# Fitting a minibinder to a Bursaphelenchus okinawaensis ferroxidase

One phenylalanine on a helix of this ferroxidase from Bursaphelenchus okinawaensis stood out, because side chains from both the second and third helices of a 64-residue minibinder gathered around it. All structures here were computed, and the binding outcomes are predictions drawn from them, not measurements.

Target sequence: MITTALRISKLLPRGRVYQFVQRAFSANLDEVKFQDLSDNEFDRISEETLQGLCEYFDELPEKVSTSSDYDVSYSMGVLTVALGQPGTYVINKQSPNKQIWLSSPVSGPQRYDYVTNHKWFYKRLGLSLHELLEKEMSQIFGQETLNLKKLEEKSS

Starting binder: SPAFELLTEEEQEEQMAIRRIMMRNIKKQMKEKGFAPEDFDEMYEVFEELFQNYIAEMVKAKQQ

Predicted starting complex, target first:
Amino acid sequence: MITTALRISKLLPRGRVYQFVQRAFSANLDEVKFQDLSDNEFDRISEETLQGLCEYFDELPEKVSTSSDYDVSYSMGVLTVALGQPGTYVINKQSPNKQIWLSSPVSGPQRYDYVTNHKWFYKRLGLSLHELLEKEMSQIFGQETLNLKKLEEKSS
Amino acid sequence: SPAFELLTEEEQEEQMAIRRIMMRNIKKQMKEKGFAPEDFDEMYEVFEELFQNYIAEMVKAKQQ
């Protein structure tokens, strides 16, 4: 079958895994670029992102039990989600940097850069904003899925 | 890798972010296609080889 030359087998035919990964790598490399947004693009895309999150959090008490101190507000590019005892999430536009900034009571401050399809990524972890929020809020509310990632995916 | 260290700190941070995103995407795609758990060991080796080659070619192009 394949020789022990797997350690130096770049000149030999590779199996199914190699061929799949090579094609997937090339395709992903073309699509995973951090974009330089114009002011108008940033204003539109960031507003759509924060409005979508605001609507989601406004409706969340209909699906899970929330504290009597639960409060959501969005004004002047700043989304605030007060959870009561767990603390308060603040998510805001930062137009000079073309970023969305997060202050998480769980993981602290994070700055998100835009890639595509309304996906904002924290470069240090490679997580999208919606993935991070779902991960932390699932722990807070004791539920494994809050459909925050699906909100992001439906934007594409 | 030696080529990676020729990048600026900002370039290194961006390329590591790209690497993390690509790895997560490829793992998801392999799970969706029904690849076995043992296939992921080979995937990690192949990915690292491709990523190192990509960085080397990018650095070479910048020197021209």

That residue, target Phe25, shared a hydrophobic surface with Val17, Phe20 and Val21. Binder helix 2 also reached a second target patch around Phe34 and Lys123. Each trial was built on the best design so far.

## Along the target's Phe25 helix

Trial 1 combined Q29M, M43G and V46I, which left predicted affinity about unchanged. Binder Met29 in helix 2 added target Ala24 to its Phe20 contact. In helix 3, Ile46 gained target Val17, while Gly43 only grazed Val21. The gains may have offset the lost side chain, and the starting design stayed.

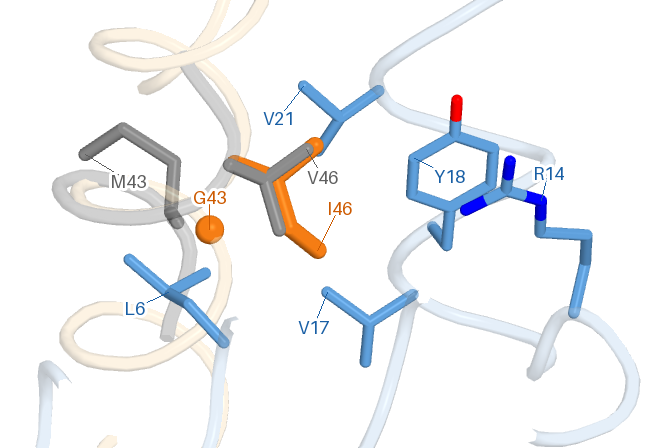
V46I and M43G near target Val17, Tyr18 and Val21, with old side chains gray, new ones orange and target residues blue. Only one of the repeated predictions is pictured each time, with dashes for its possible hydrogen bonds; the text goes by what most predictions agree on, which may be fewer bonds.

For trial 2, E42Q with M43D, the predicted binding call was a large loss. These helix 3 positions lost their hold on target Val17 and Val21, and the binder adopted a different pose. A short, charged aspartate plausibly suited that greasy surface poorly, though its effect was not isolated.

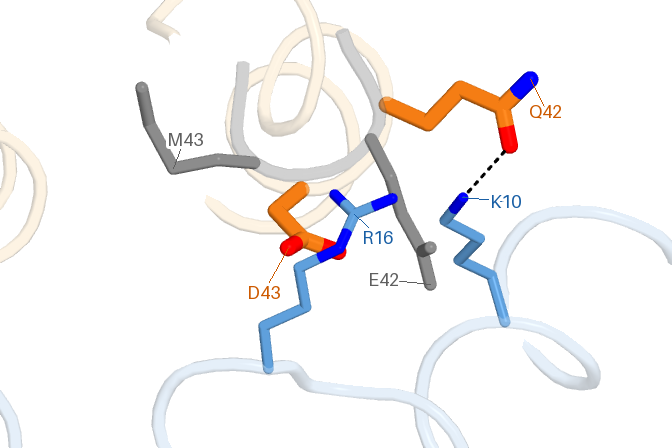
E42Q and M43D with target Lys10 and Arg16, the old binder laid onto the new pose.

The N25Y, Y54V variant of trial 3 was expected to bind about as well as the starting design. Binder Tyr25 traded a hydrogen bond to target Asn28 for packing against Asn28 and Val32, and binder Val54 still reached target Phe25 and Leu29. Neither mutation was kept.

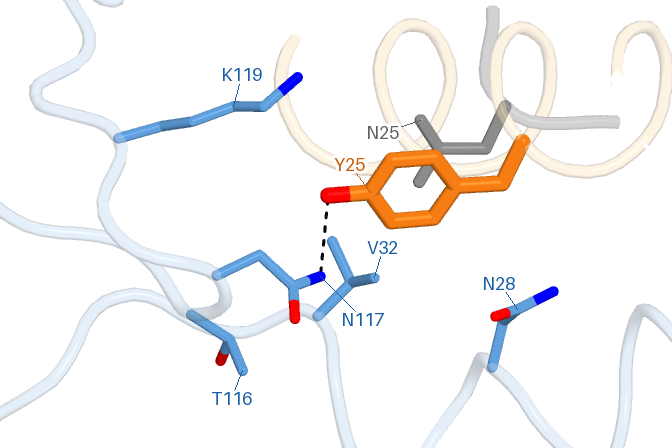
N25Y beside target Asn28 and Val32.

In trial 4, M22I, Q29M and Y54H raised predicted affinity. Binder Ile22 kept target Phe25, Asn28 and Leu29, and binder His54 kept Phe25 and Leu29. Binder Met29 added target Ala24, while the unchanged Ile26 picked up target Val21. Snugger hydrophobic packing may explain the gain, but no single mutation can claim it. All three were carried forward.

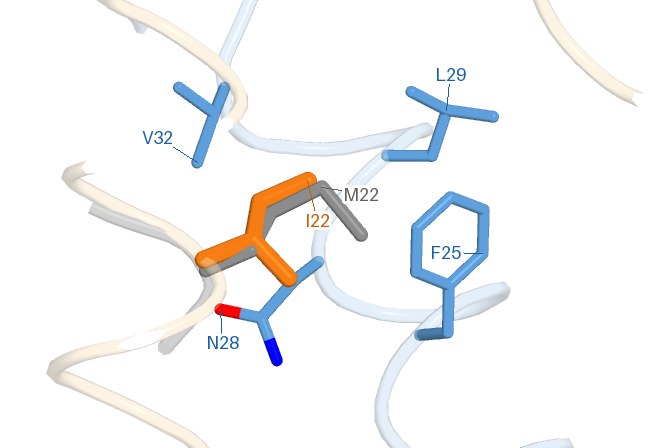
M22I among target Phe25, Asn28, Leu29 and Val32.

## The patch around target Val32 and Phe34

The computed call for trial 5, E14A with I18V, was a loss. Both helix 2 positions had rested against target Phe34. With shorter side chains the pose shifted, putting Ala14 on target Leu127 and leaving Val18 just brushing target Leu29 and Val32. Binder Arg20 also lost its hydrogen bond to the target Lys123 backbone.

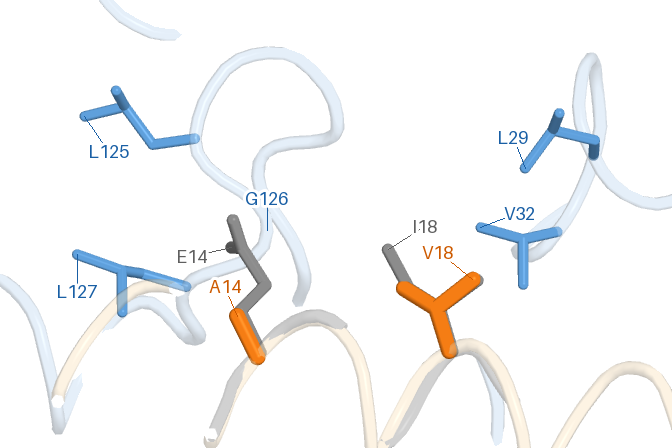
I18V and E14A with target Leu29, Val32 and Leu127, the old binder laid onto the new pose.

Trial 6's I21H, L50M variant was predicted to bind less avidly than the best design so far. Binder His21 retained target Val32 and Phe121 but dropped Phe34 and Gly126, and binder Ala17 lost Phe34 too. In helix 3, Met50 exchanged target Val21 for Tyr18. A polar ring may have fitted the hydrophobic patch less well than isoleucine.

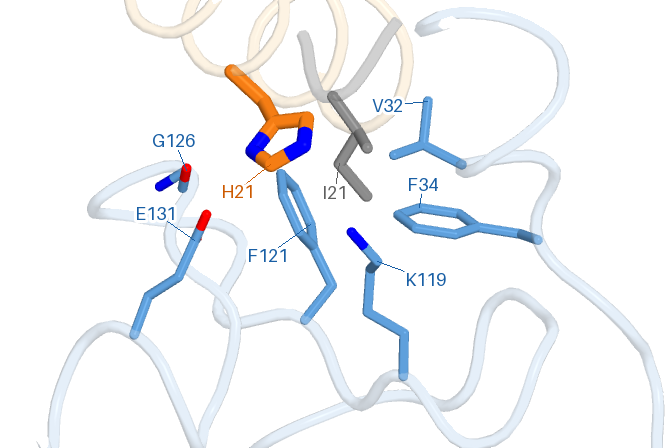
I21H with target Val32, Phe34, Phe121 and Gly126.

Trial 7 paired E14R with V46L, and modeled affinity fell. Binder Arg14 kept target Phe34 and formed a salt bridge to Asp36, but binder Leu46 lost target Val21, retaining only Tyr18. Binder Ile18 and Ile21 also let go of target Val32 and Phe34, respectively. The lost packing apparently outweighed the new charge pair.

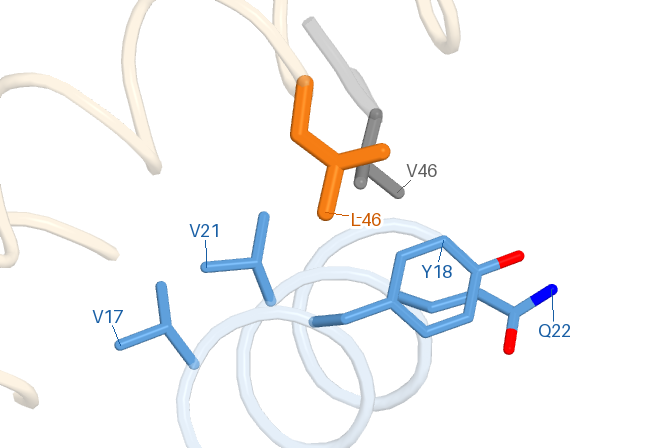
V46L near target Val17, Tyr18, Val21 and Gln22.

For I18L, I26T and D39S in trial 8, the prediction was a loss. Binder Leu18 gave up target Phe34, Thr26 gave up target Ala24 and Phe25, and Ser39 scarcely reached target Val17. Contact thinned on both patches, so the cost could have been shared.

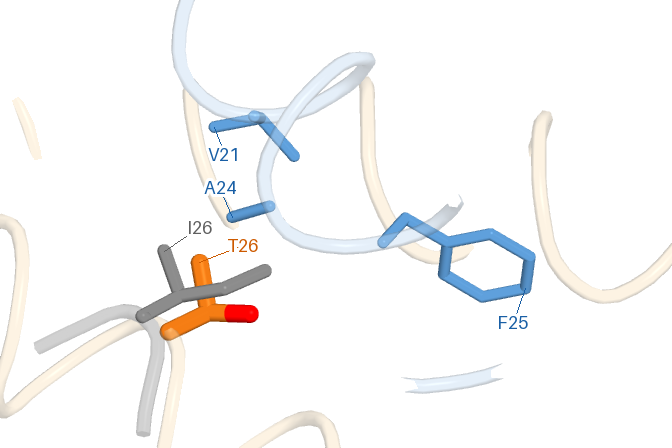
I26T facing target Val21, Ala24 and Phe25.

## Around the rings of target Phe20 and Phe25

The L50A, F51I variant in trial 9 was expected to bind far less avidly than the best design so far. Both original helix 3 residues had touched target Phe25, with Leu50 also covering target Val21 and Gln22. No reliable pose emerged, so a loss of hydrophobic cover is only an inference.

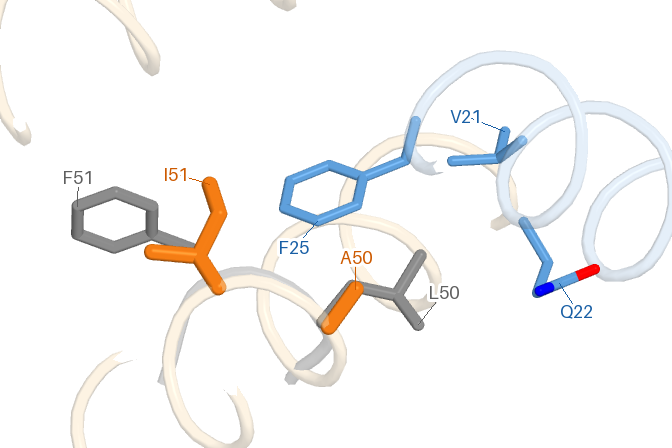
L50A and F51I laid onto the earlier design's pose, with target Val21, Gln22 and Phe25.

In trial 10, F35E and F51V sharply lowered predicted affinity. Phe35, in the binder loop, had lain against target Arg16, Val17 and Phe20, and binder Phe51 against target Phe25. The binder docked differently, with neither replacement in lasting contact, which suggests that one or both rings had helped anchor it.

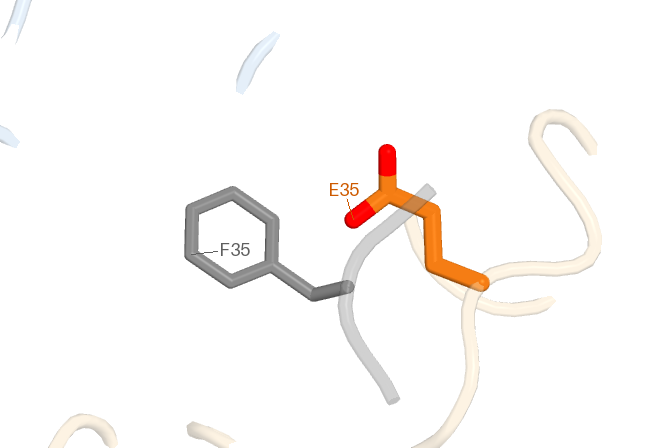
F35E, with the old binder laid onto the new pose and no target residue near enough to draw.

The computed call for trial 11, I22M, I26T and M29E, was essentially no change, and none was kept. Binder Met22 added target Val32 and binder Asn25 settled against target Asn28, perhaps compensating as Thr26 and Glu29 lost target Ala24 and Thr26 lost target Phe25. I26T was tolerated in this company, so it cannot simply be blamed for trial 8.

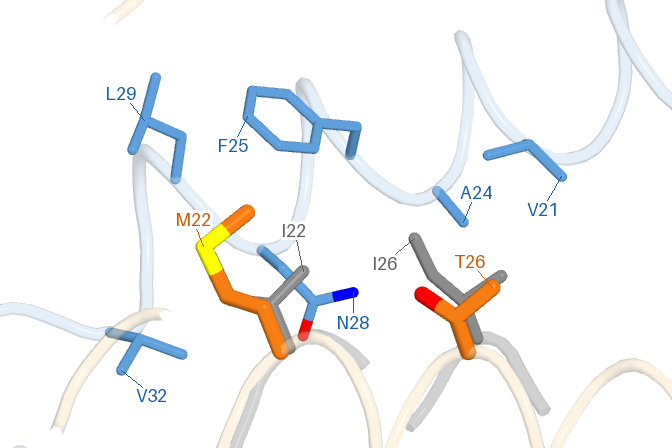
I22M and I26T with target Val21, Ala24, Phe25 and Val32.

Trial 12's I26V, M30T, F47M variant was predicted to bind much less avidly than the best design so far. Binder Ile26 and Phe47 had both met target Phe25, and binder Met30 had met target Phe20. The variant could not be placed with confidence, possibly because too much bulk was removed around both rings.

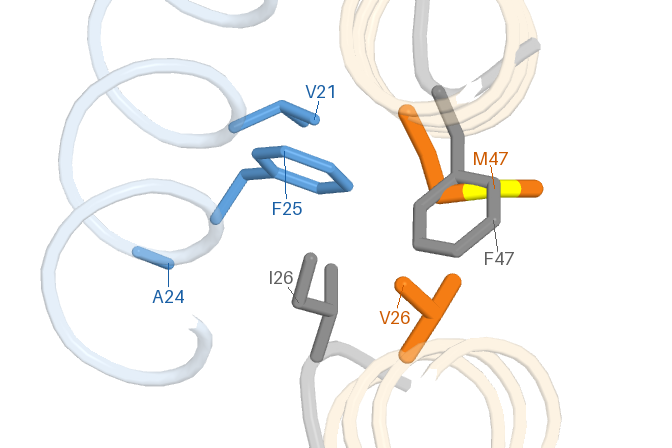
I26V and F47M laid onto the earlier design's pose, with target Val21, Ala24 and Phe25.

## The target's Lys123 loop and the binder's helix 3

Trial 13 introduced R20H, R24K and N25Q, which lowered modeled affinity. Binder His20 lost the hydrogen bond to the target Lys123 backbone. Binder Lys24 lost both the bond to the target Gly126 backbone and the Glu131 salt bridge, while binder Gln25 touched target Asn28 without hydrogen bonding. Arginine's reach and multiple donors probably suited this loop.

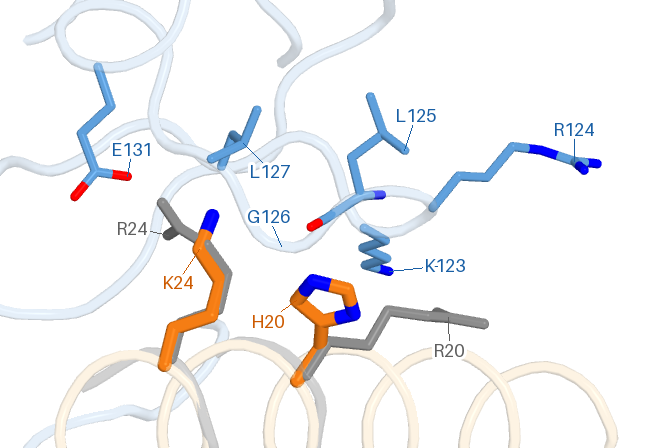
R24K and R20H beside target Lys123, Gly126, Leu127 and Glu131.

For trial 14, E14K, F47I and L50P, the predicted call was a large loss. The contacts explain little: binder Lys14 kept target Phe34, Ile47 kept target Phe25, Pro50 lost only target Val21, and binder Glu49 even gained a hydrogen bond to target Tyr18. Proline, which lacks a backbone NH, may have destabilized helix 3.

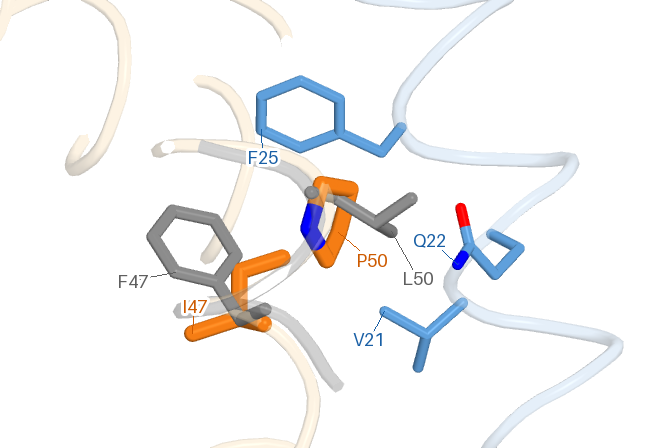
L50P and F47I against target Val21, Gln22 and Phe25.

The A17P, E42Q, H54K variant of trial 15 was expected to bind less avidly than the best design so far. Binder Gln42 and Lys54 kept their partners, while Pro17 exchanged target Lys123 for Phe121. Binder Arg20 switched from the target Lys123 backbone to Gly126 and Glu131, and binder Glu14 paired with Lys123. However, binder Ile18 and Ile21 lost some packing, perhaps because proline distorted helix 2.

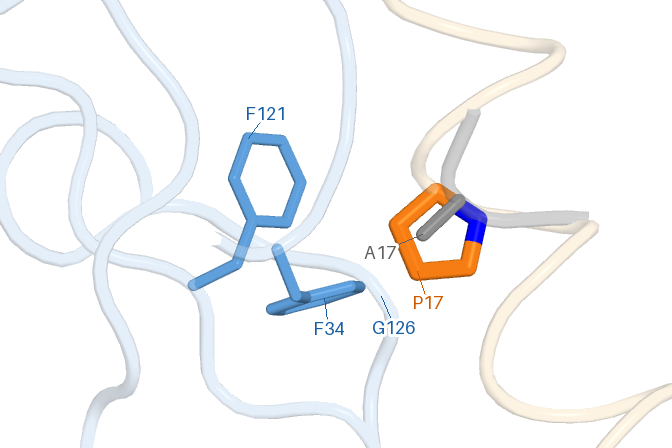
A17P with target Phe34, Phe121 and Gly126, the old binder laid onto the new pose.

In trial 16, E14D and K33Q raised predicted affinity. Binder Asp14 stayed against target Phe34 and gained a salt bridge to Lys123. Binder Gln33 kept target Phe20, although Ile21 lost target Phe34. The shorter acid may have placed its charge better, but K33Q could also have contributed. Both mutations were carried forward.

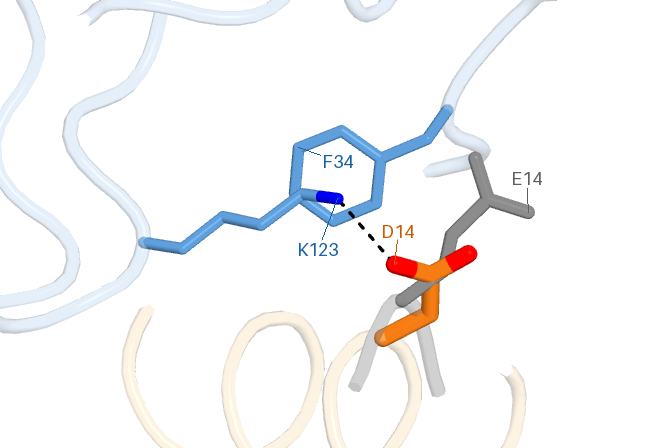
E14D beside target Phe34 and Lys123.

The computed call for trial 17, V46I with E49K, was about even. Binder Ile46 added target Val17, as in trial 1, while position 49 went from skimming target Tyr18 to having no steady partner. The added contact brought no evident benefit, and neither mutation was kept.

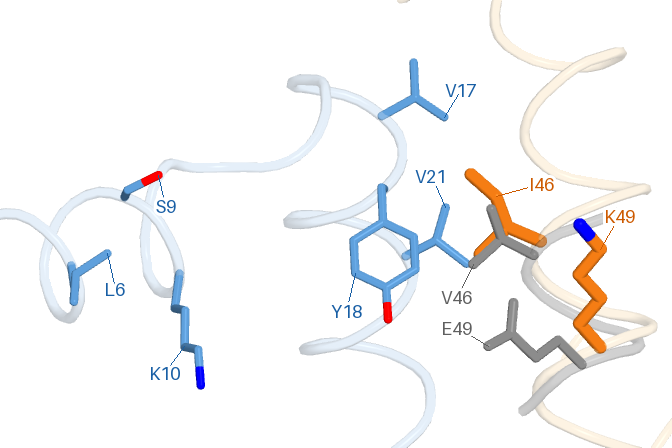
V46I and E49K near target Val17, Tyr18 and Val21.

## The whole interface

The best design overall came from trial 16 and was predicted to bind better than the start. It carried E14D, M22I, Q29M, K33Q and Y54H, and its interface was modeled with confidence.

Final binder: SPAFELLTEEEQEDQMAIRRIIMRNIKKMMKEQGFAPEDFDEMYEVFEELFQNHIAEMVKAKQQ

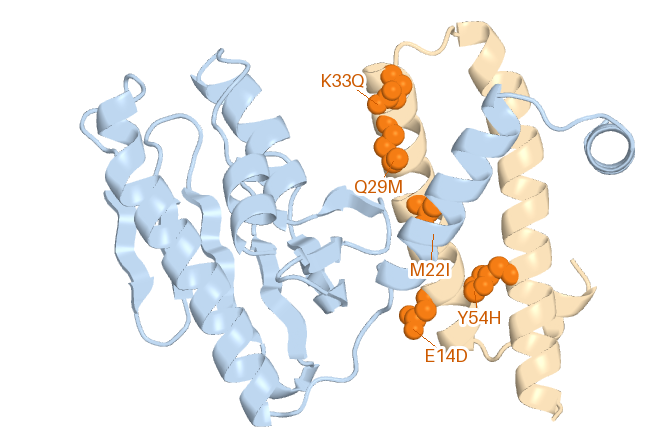
The final complex, with the target pale blue, the binder pale orange and the mutated side chains as orange spheres.

The predictions favored generous hydrophobic cover of target Phe20, Val21 and Phe25, supplied by binder Met30, Phe35, Met43, Phe47, Leu50 and Phe51. At the target's Phe34 patch, they favored binder Ala17, Ile18 and Ile21, with Asp14 reaching target Lys123 and arginines at binder positions 20 and 24 engaging the target's loop backbone and Glu131. Binder positions 22, 25, 29 and 54 accepted more variety.

Since mutations always came in groups, these preferences are inferences. On that footing, the predictions favored avoiding proline in the contact helices, acids at binder positions 35 and 43, the loss of both arginines, and shrinking several hydrophobic anchors at once.